Researcher: The target is an I78 family peptidase inhibitor from Sphingomonas, possibly just one domain. The site spans helices and loops, and the binder is a nanobody, numbered sequentially rather than by an antibody scheme.

Target sequence: MLWLLVLAAMPQEEVGPQEDAGVCAAGQAEVLVGERYRRGVPTRAKRLSGARTVRVMWPGQMVTMDFREDRINVRVDYRRRIVAVRCG

Starting nanobody: QVQLQESGGGSVQAGGSLRLSCVASGSSISDYDMDWYRQAPGKQRELVAGILTSGRTLYGDFVKGRFTISRDNAKNTVYLQMDSLKPEDTAVYYCAADDPLYDDDPGLYWGHGTQVTVSS

Computed backbone of the complex, before any changes:
Amino acid sequence: MLWLLVLAAMPQEEVGPQEDAGVCAAGQAEVLVGERYRRGVPTRAKRLSGARTVRVMWPGQMVTMDFREDRINVRVDYRRRIVAVRCG
Amino acid sequence: QVQLQESGGGSVQAGGSLRLSCVASGSSISDYDMDWYRQAPGKQRELVAGILTSGRTLYGDFVKGRFTISRDNAKNTVYLQMDSLKPEDTAVYYCAADDPLYDDDPGLYWGHGTQVTVSS
């Protein structure tokens, strides 16, 4: 209902992508789709997306239906393949 | 534990080419996703290119087809071929190894960096 246009300022000067970043951008992390899930995937997904947090969604797992701008979601199928990588 | 050493940096005129190499020791690079990052003075470090253990590659948006990452597992070496260089590509370039099997405090293993300077 309201339109609040805030011109966000500039990117910050940081040492690493996972420190102060928080806004998730899935683009580069989409390379993981089709790969086999391994223990390091959550950290890789956070690093590639800039997300502050990660949620791994296994088959049959109940998850909240909320949207988080700072979260990358990694969906895994029962064959342990990554089938989707999406911000939210 | 993997140790990384970059080489191949230097000065080149705009439009030129350089090939960076990253030689690994202590572990086989076949076990790692391998990345190139860069950092210019006063700028955030940014992903340039990555190559997964599967061989799939990714590139930062600014690359626009000018750079190519590759790996040679037999030489335990990752390369970054950099063509059509621009002054804005001037930075220290770092090789990084990301162990997909570590999960309790996984991080990147970093090289020491190699300077690339592109003059107009």

Modeller: All structures and binding effects here are model predictions, so experiments might show something different.

Researcher: Each mutant is compared with the parent sequence, meaning the best design so far. What does the binder's threonine 57 to phenylalanine do?

Modeller: Predicted binding is weaker. Thr57, in CDR2, only grazes the target's Val31, and the mutant has no reliable pose. So faint a contact doesn't explain the loss.

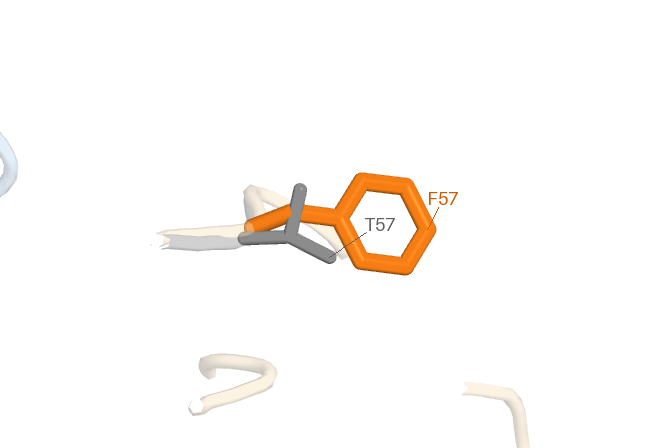
Threonine 57 to phenylalanine, with no target residue near enough to draw; close-ups show old side chains gray, new ones orange and target residues blue. Each close-up shows one of several predicted models, with close polar atoms joined by dashes; the text counts only contacts that most of the models share.

Researcher: And its neighbour, arginine 56 to proline?

Modeller: The modelled interaction gets weaker. Arg56 packs against the target's Val31 and Glu35, hydrogen-bonds to the Val33 backbone and forms a salt bridge with Glu35. The mutant's placement is uncertain, but proline has neither the charge nor the donors for those bonds.

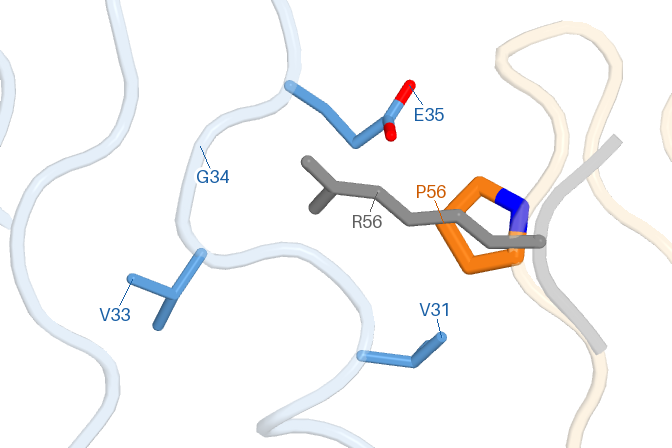
Arginine 56 to proline, overlaid on the parent pose near target Val31, Val33 and Glu35.

Researcher: In CDR3, what about proline 100 to valine?

Modeller: Predicted binding is stronger, and this becomes the parent sequence. Valine keeps proline's packing on the target's Arg38 and its backbone hydrogen bond with Gly40, though not the one with Arg39. The binder's Thr53 gains a hydrogen bond to Arg38. Removing proline's ring may let the loop settle better.

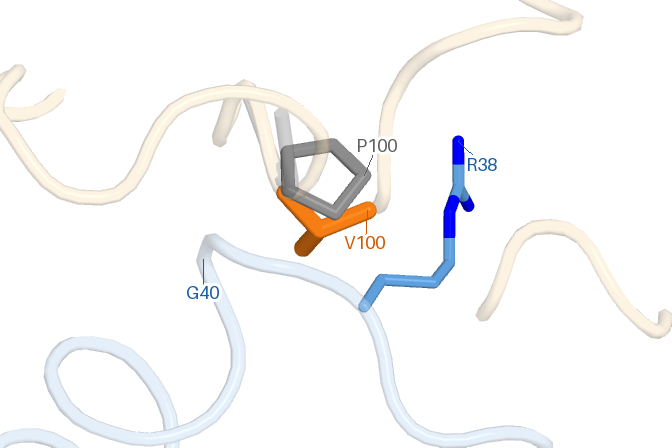
Proline 100 to valine beside target Arg38 and Gly40.

Researcher: Suppose we combine aspartate 33 to isoleucine with valine 100 to arginine.

Modeller: Predicted binding is much weaker, with no dependable pose. Asp33, in CDR1, loses the charge behind its salt bridge with the target's Arg44, while position 100 brings positive charge toward Arg38. Either could be responsible.

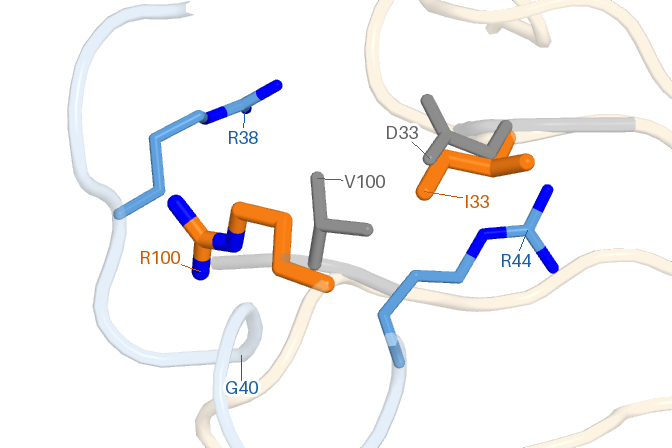
Aspartate 33 to isoleucine and valine 100 to arginine, overlaid on the parent pose near target Arg38, Gly40 and Arg44.

Researcher: How does arginine 56 to leucine fare?

Modeller: The modelled interaction gets much weaker, and the pose is unresolved. In this parent, Arg56 hydrogen-bonds to the target backbone at Val31 and Val33 and pairs with Glu35. A purely hydrophobic side chain can't supply those bonds.

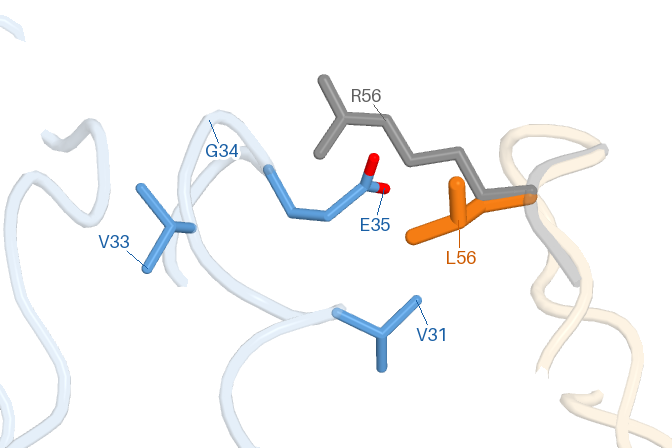
Arginine 56 to leucine, overlaid on the parent pose near target Val31, Val33 and Glu35.

Researcher: What about threonine 53 to lysine with aspartate 105 to serine?

Modeller: This pair weakens predicted binding and leaves the pose uncertain. Thr53 hydrogen-bonds to the target's Arg38, which could repel lysine. Asp105 has no stable contact, but replacing it removes negative charge near an arginine-rich surface, so both may contribute.

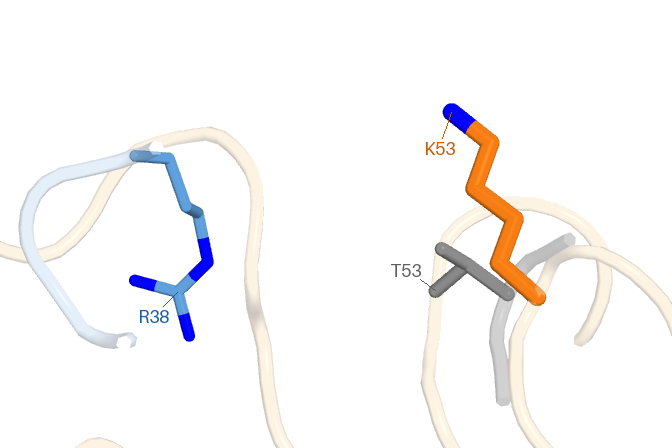
Threonine 53 to lysine beside target Arg38.

Researcher: And serine 54 to asparagine with arginine 56 to phenylalanine?

Modeller: Predicted binding is much weaker, without a trustworthy pose. Both original residues bond to the target's Glu35, Ser54 through a hydrogen bond. Losing Arg56 could suffice, so this says little about asparagine.

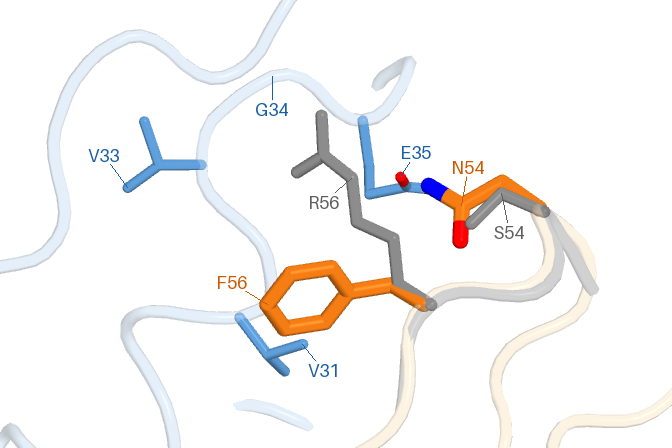
Serine 54 to asparagine and arginine 56 to phenylalanine, overlaid on the parent pose near target Val31, Val33 and Glu35.

Researcher: What happens with leucine 58 to alanine plus valine 100 to proline?

Modeller: The modelled interaction gets much weaker, and no clear pose emerges. Leu58 rests against the target's Gln28 and Val31, which alanine is probably too short to cover. Restoring proline beside Arg38 also undoes the earlier gain, so the blame may be shared.

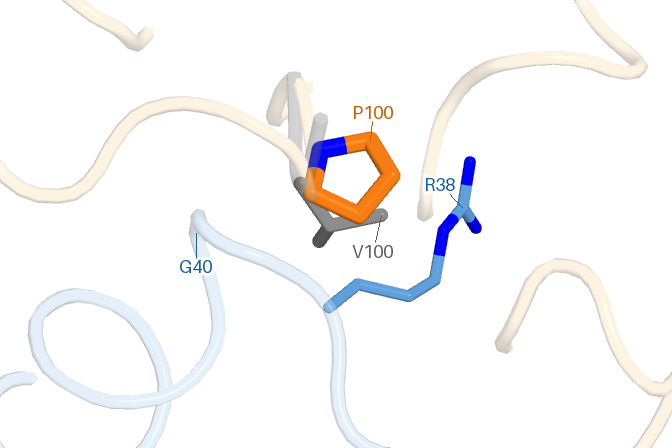
Valine 100 to proline, overlaid on the parent pose near target Arg38 and Gly40.

Researcher: How about arginine 56 to glutamine?

Modeller: Predicted binding is much weaker, with the placement unsettled. Glutamine can donate hydrogen bonds, but it is shorter and neutral. Arginine's reach to the target backbone and its charge opposite Glu35 seem to matter beyond polarity alone.

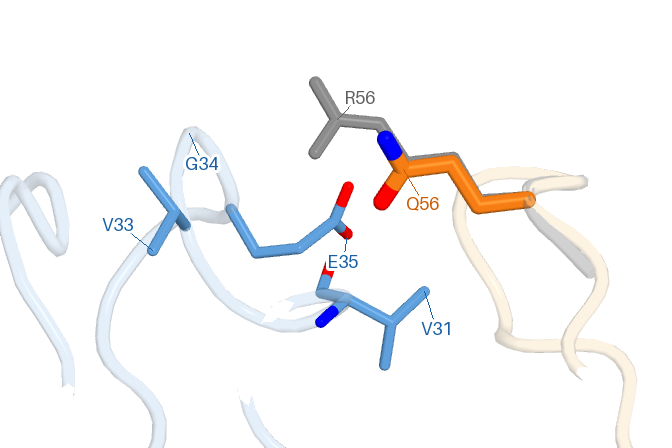
Arginine 56 to glutamine, overlaid on the parent pose near target Val31, Val33 and Glu35.

Researcher: What does aspartate 103 to tryptophan do?

Modeller: It weakens the modelled interaction. Asp103 only brushes the target's Arg39, Gly40, Pro42 and Thr43, whereas tryptophan packs against Arg39 and Pro42. That added contact apparently fails to make up for losing a small acidic residue near arginine.

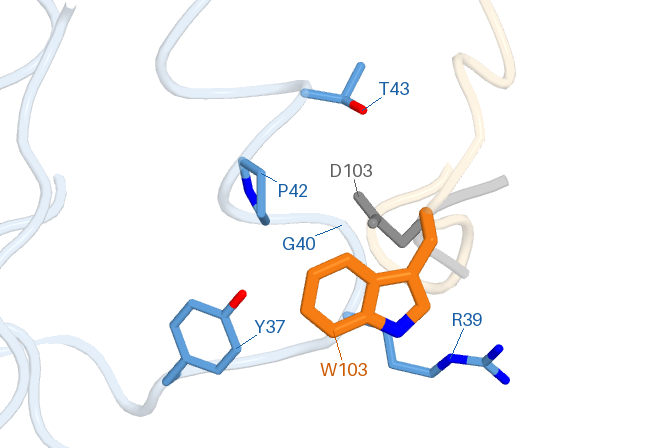
Aspartate 103 to tryptophan near target Arg39, Gly40, Pro42 and Thr43.

Researcher: And aspartate 33 to valine with aspartate 103 to glutamate?

Modeller: Predicted binding is much weaker, and the pose is unreliable. Glutamate keeps the charge at a lightly touching position, while valine can't form Asp33's salt bridge with the target's Arg44. That makes position 33 the likelier cause, though it isn't isolated.

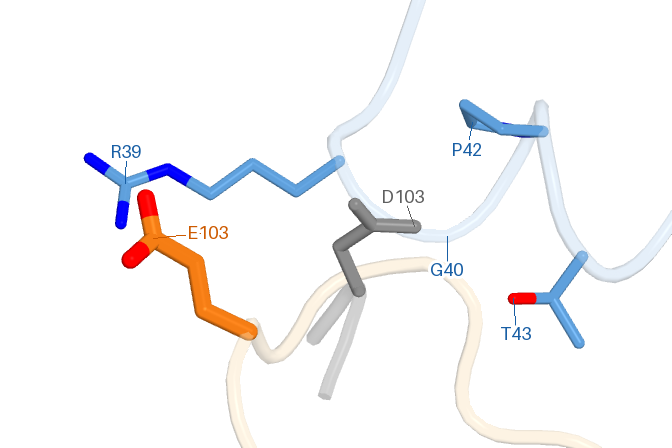
Aspartate 103 to glutamate, overlaid on the parent pose near target Arg39, Gly40, Pro42 and Thr43.

Researcher: Also in CDR1, what about aspartate 35 to glutamine?

Modeller: The modelled interaction gets much weaker, with no convincing pose. Asp35 also forms a salt bridge with the target's Arg44, and a neutral amide apparently can't stand in for its carboxylate.

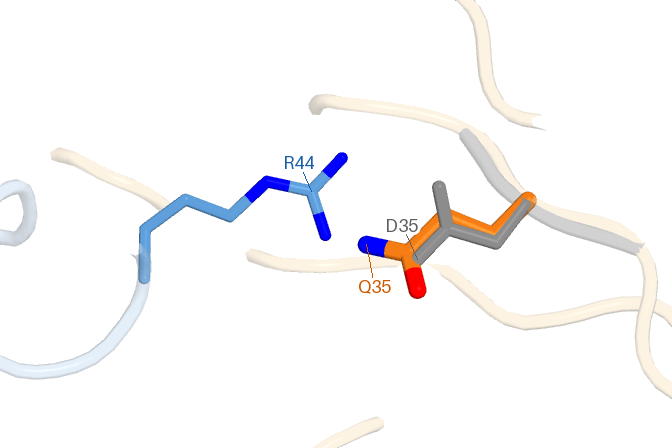
Aspartate 35 to glutamine, overlaid on the parent pose near target Arg44.

Researcher: How does leucine 101 to isoleucine compare?

Modeller: Predicted binding is stronger, so this mutation joins the parent sequence. Leucine skims the target's Arg39 and Gly40, and isoleucine only Arg39. However, the binder's Val100 gains a backbone hydrogen bond with Arg39. Branching nearer the backbone may help shape the loop.

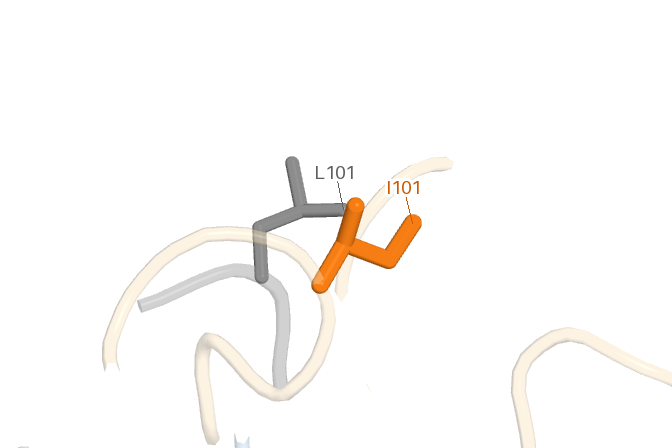
Leucine 101 to isoleucine, with the old binder overlaid on the new pose and no target residue near enough to draw.

Researcher: What about aspartate 35 to tyrosine?

Modeller: Predicted binding becomes much weaker, and the mutant can't be placed reliably. Like glutamine, tyrosine lacks the charge to pair with the target's Arg44, which probably explains both results.

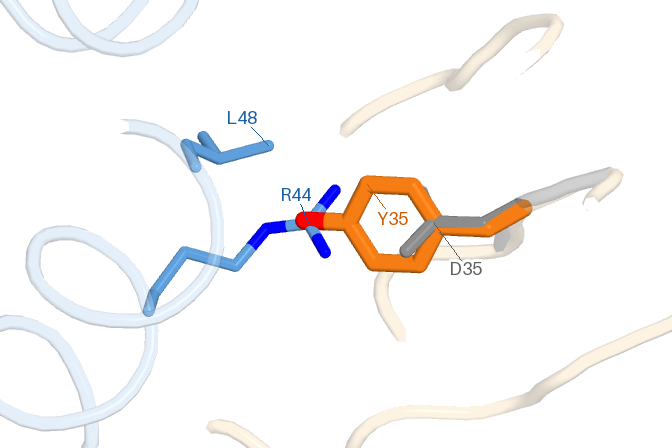
Aspartate 35 to tyrosine, overlaid on the parent pose near target Arg44 and Leu48.

Researcher: And aspartate 35 to tyrosine together with leucine 108 to asparagine?

Modeller: Again the modelled interaction gets much weaker. The pose shifts, and Tyr35 lies against the target's Arg47 and Leu48 instead of pairing with Arg44. Asn108 loses leucine's packing on Arg47. New packing appears elsewhere, but the binder's Asp33 and Thr53 lose their bonds to Arg38, and Asp98 its salt bridge with Arg44. Tyrosine alone is already costly, so asparagine's share is unclear.

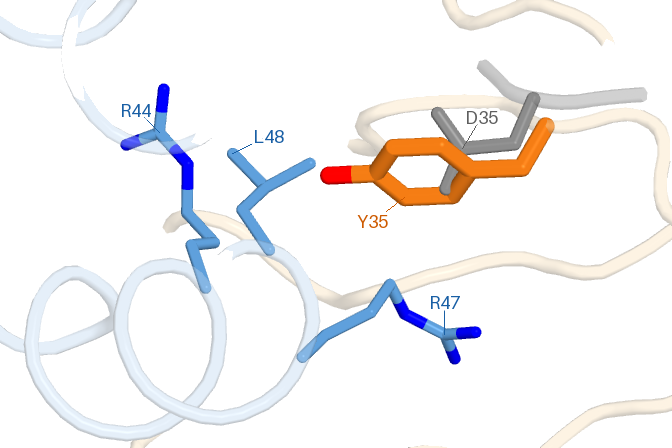
Aspartate 35 to tyrosine near target Arg44, Arg47 and Leu48.

Researcher: In CDR2, what does leucine 52 to tryptophan do?

Modeller: Predicted binding is much weaker, with no credible pose. Leu52 fits against the target's Val31 and Glu35, where tryptophan is probably too bulky.

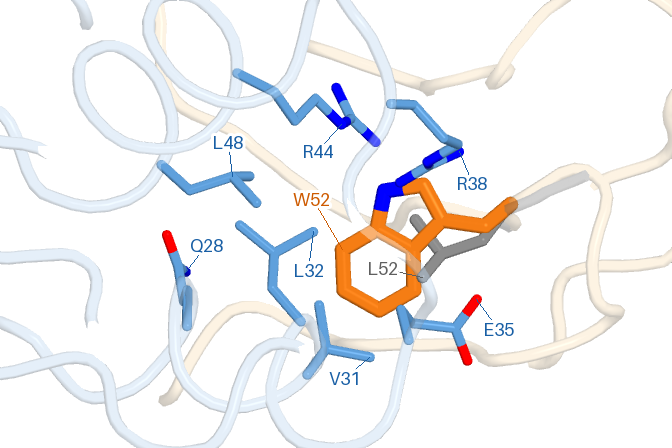
Leucine 52 to tryptophan, overlaid on the parent pose near target Val31, Glu35 and Arg38.

Researcher: What about leucine 58 to isoleucine with valine 100 to leucine?

Modeller: Together they make the modelled interaction much weaker. Position 58 keeps the target's Val31 but trades Gln28 for Leu48. Leu100 adds packing on Gly40 and Arg44 to that on Arg38, but loses the backbone bond with Arg39. The binder's Asp33 also loses its salt bridge with Arg38. Shape seems to matter, though neither mutation can be singled out.

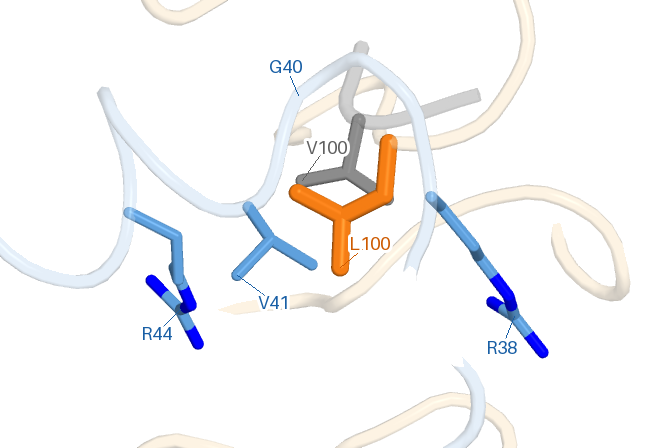
Valine 100 to leucine near target Arg38, Gly40 and Arg44.

Researcher: And aspartate 98 to methionine with glycine 107 to arginine?

Modeller: Predicted binding is much stronger, and both mutations are kept. Asp98's salt bridges with the target's Arg44 and Arg47 give way to methionine packing against them. Gly107 grazes Arg47, while Arg107 has no lasting contact. The pose shifts, and CDR3 gains contacts: Ile101 packs on Arg38, Asp103 forms a backbone hydrogen bond with Gly40, and Asp105 hydrogen-bonds to Thr43. That rearrangement may explain the gain, but neither mutation can be credited alone.

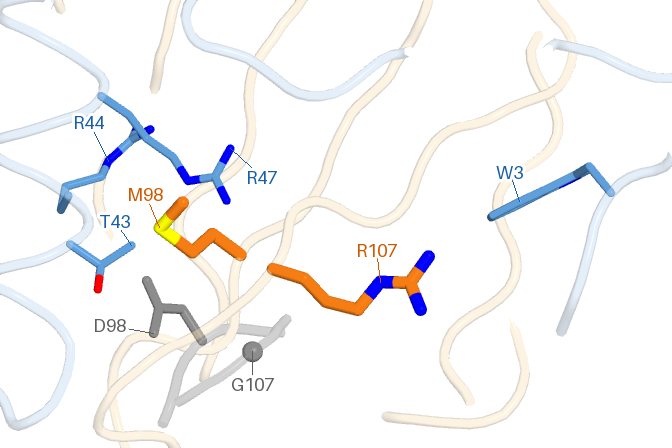
Aspartate 98 to methionine and glycine 107 to arginine near target Thr43, Arg44 and Arg47.

Researcher: Which design is best overall?

Modeller: That last mutant, carrying Met98, Val100, Ile101 and Arg107. Its predicted binding is much stronger than the starting nanobody's, and its interface is modelled with confidence.

Final nanobody: QVQLQESGGGSVQAGGSLRLSCVASGSSISDYDMDWYRQAPGKQRELVAGILTSGRTLYGDFVKGRFTISRDNAKNTVYLQMDSLKPEDTAVYYCAAMDVIYDDDPRLYWGHGTQVTVSS

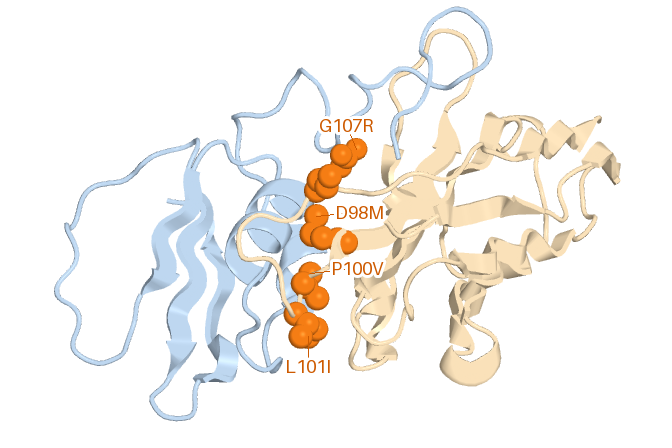
The final complex, with the target pale blue, the binder pale orange and side chains that differ from the start as orange spheres.

Researcher: So what does this target want from a binder?

Modeller: The predictions favor complementary charge at specific places. Keep the binder's Asp35 against the target's Arg44, and probably Asp33 against Arg38 and Arg44. Keep Arg56 reaching Glu35 and the nearby backbone. Small hydroxyl side chains at 53 and 54 bond to Arg38 and Glu35, while leucines at 52 and 58 cover Val31.

In CDR3, they favor valine at 100 and isoleucine at 101, with the loop's backbone bonding to the target's Arg39 and Gly40. Not every arginine needs an acidic partner: Met98, in combination with Arg107, packs against Arg44 and Arg47.

Avoid neutral replacements at 35 or 56 and bulky aromatics at 52, 57 or 103, and be wary of positive charge beside the target's Arg38. Extra packing alone doesn't ensure stronger predicted binding, particularly when the surrounding polar contacts are lost.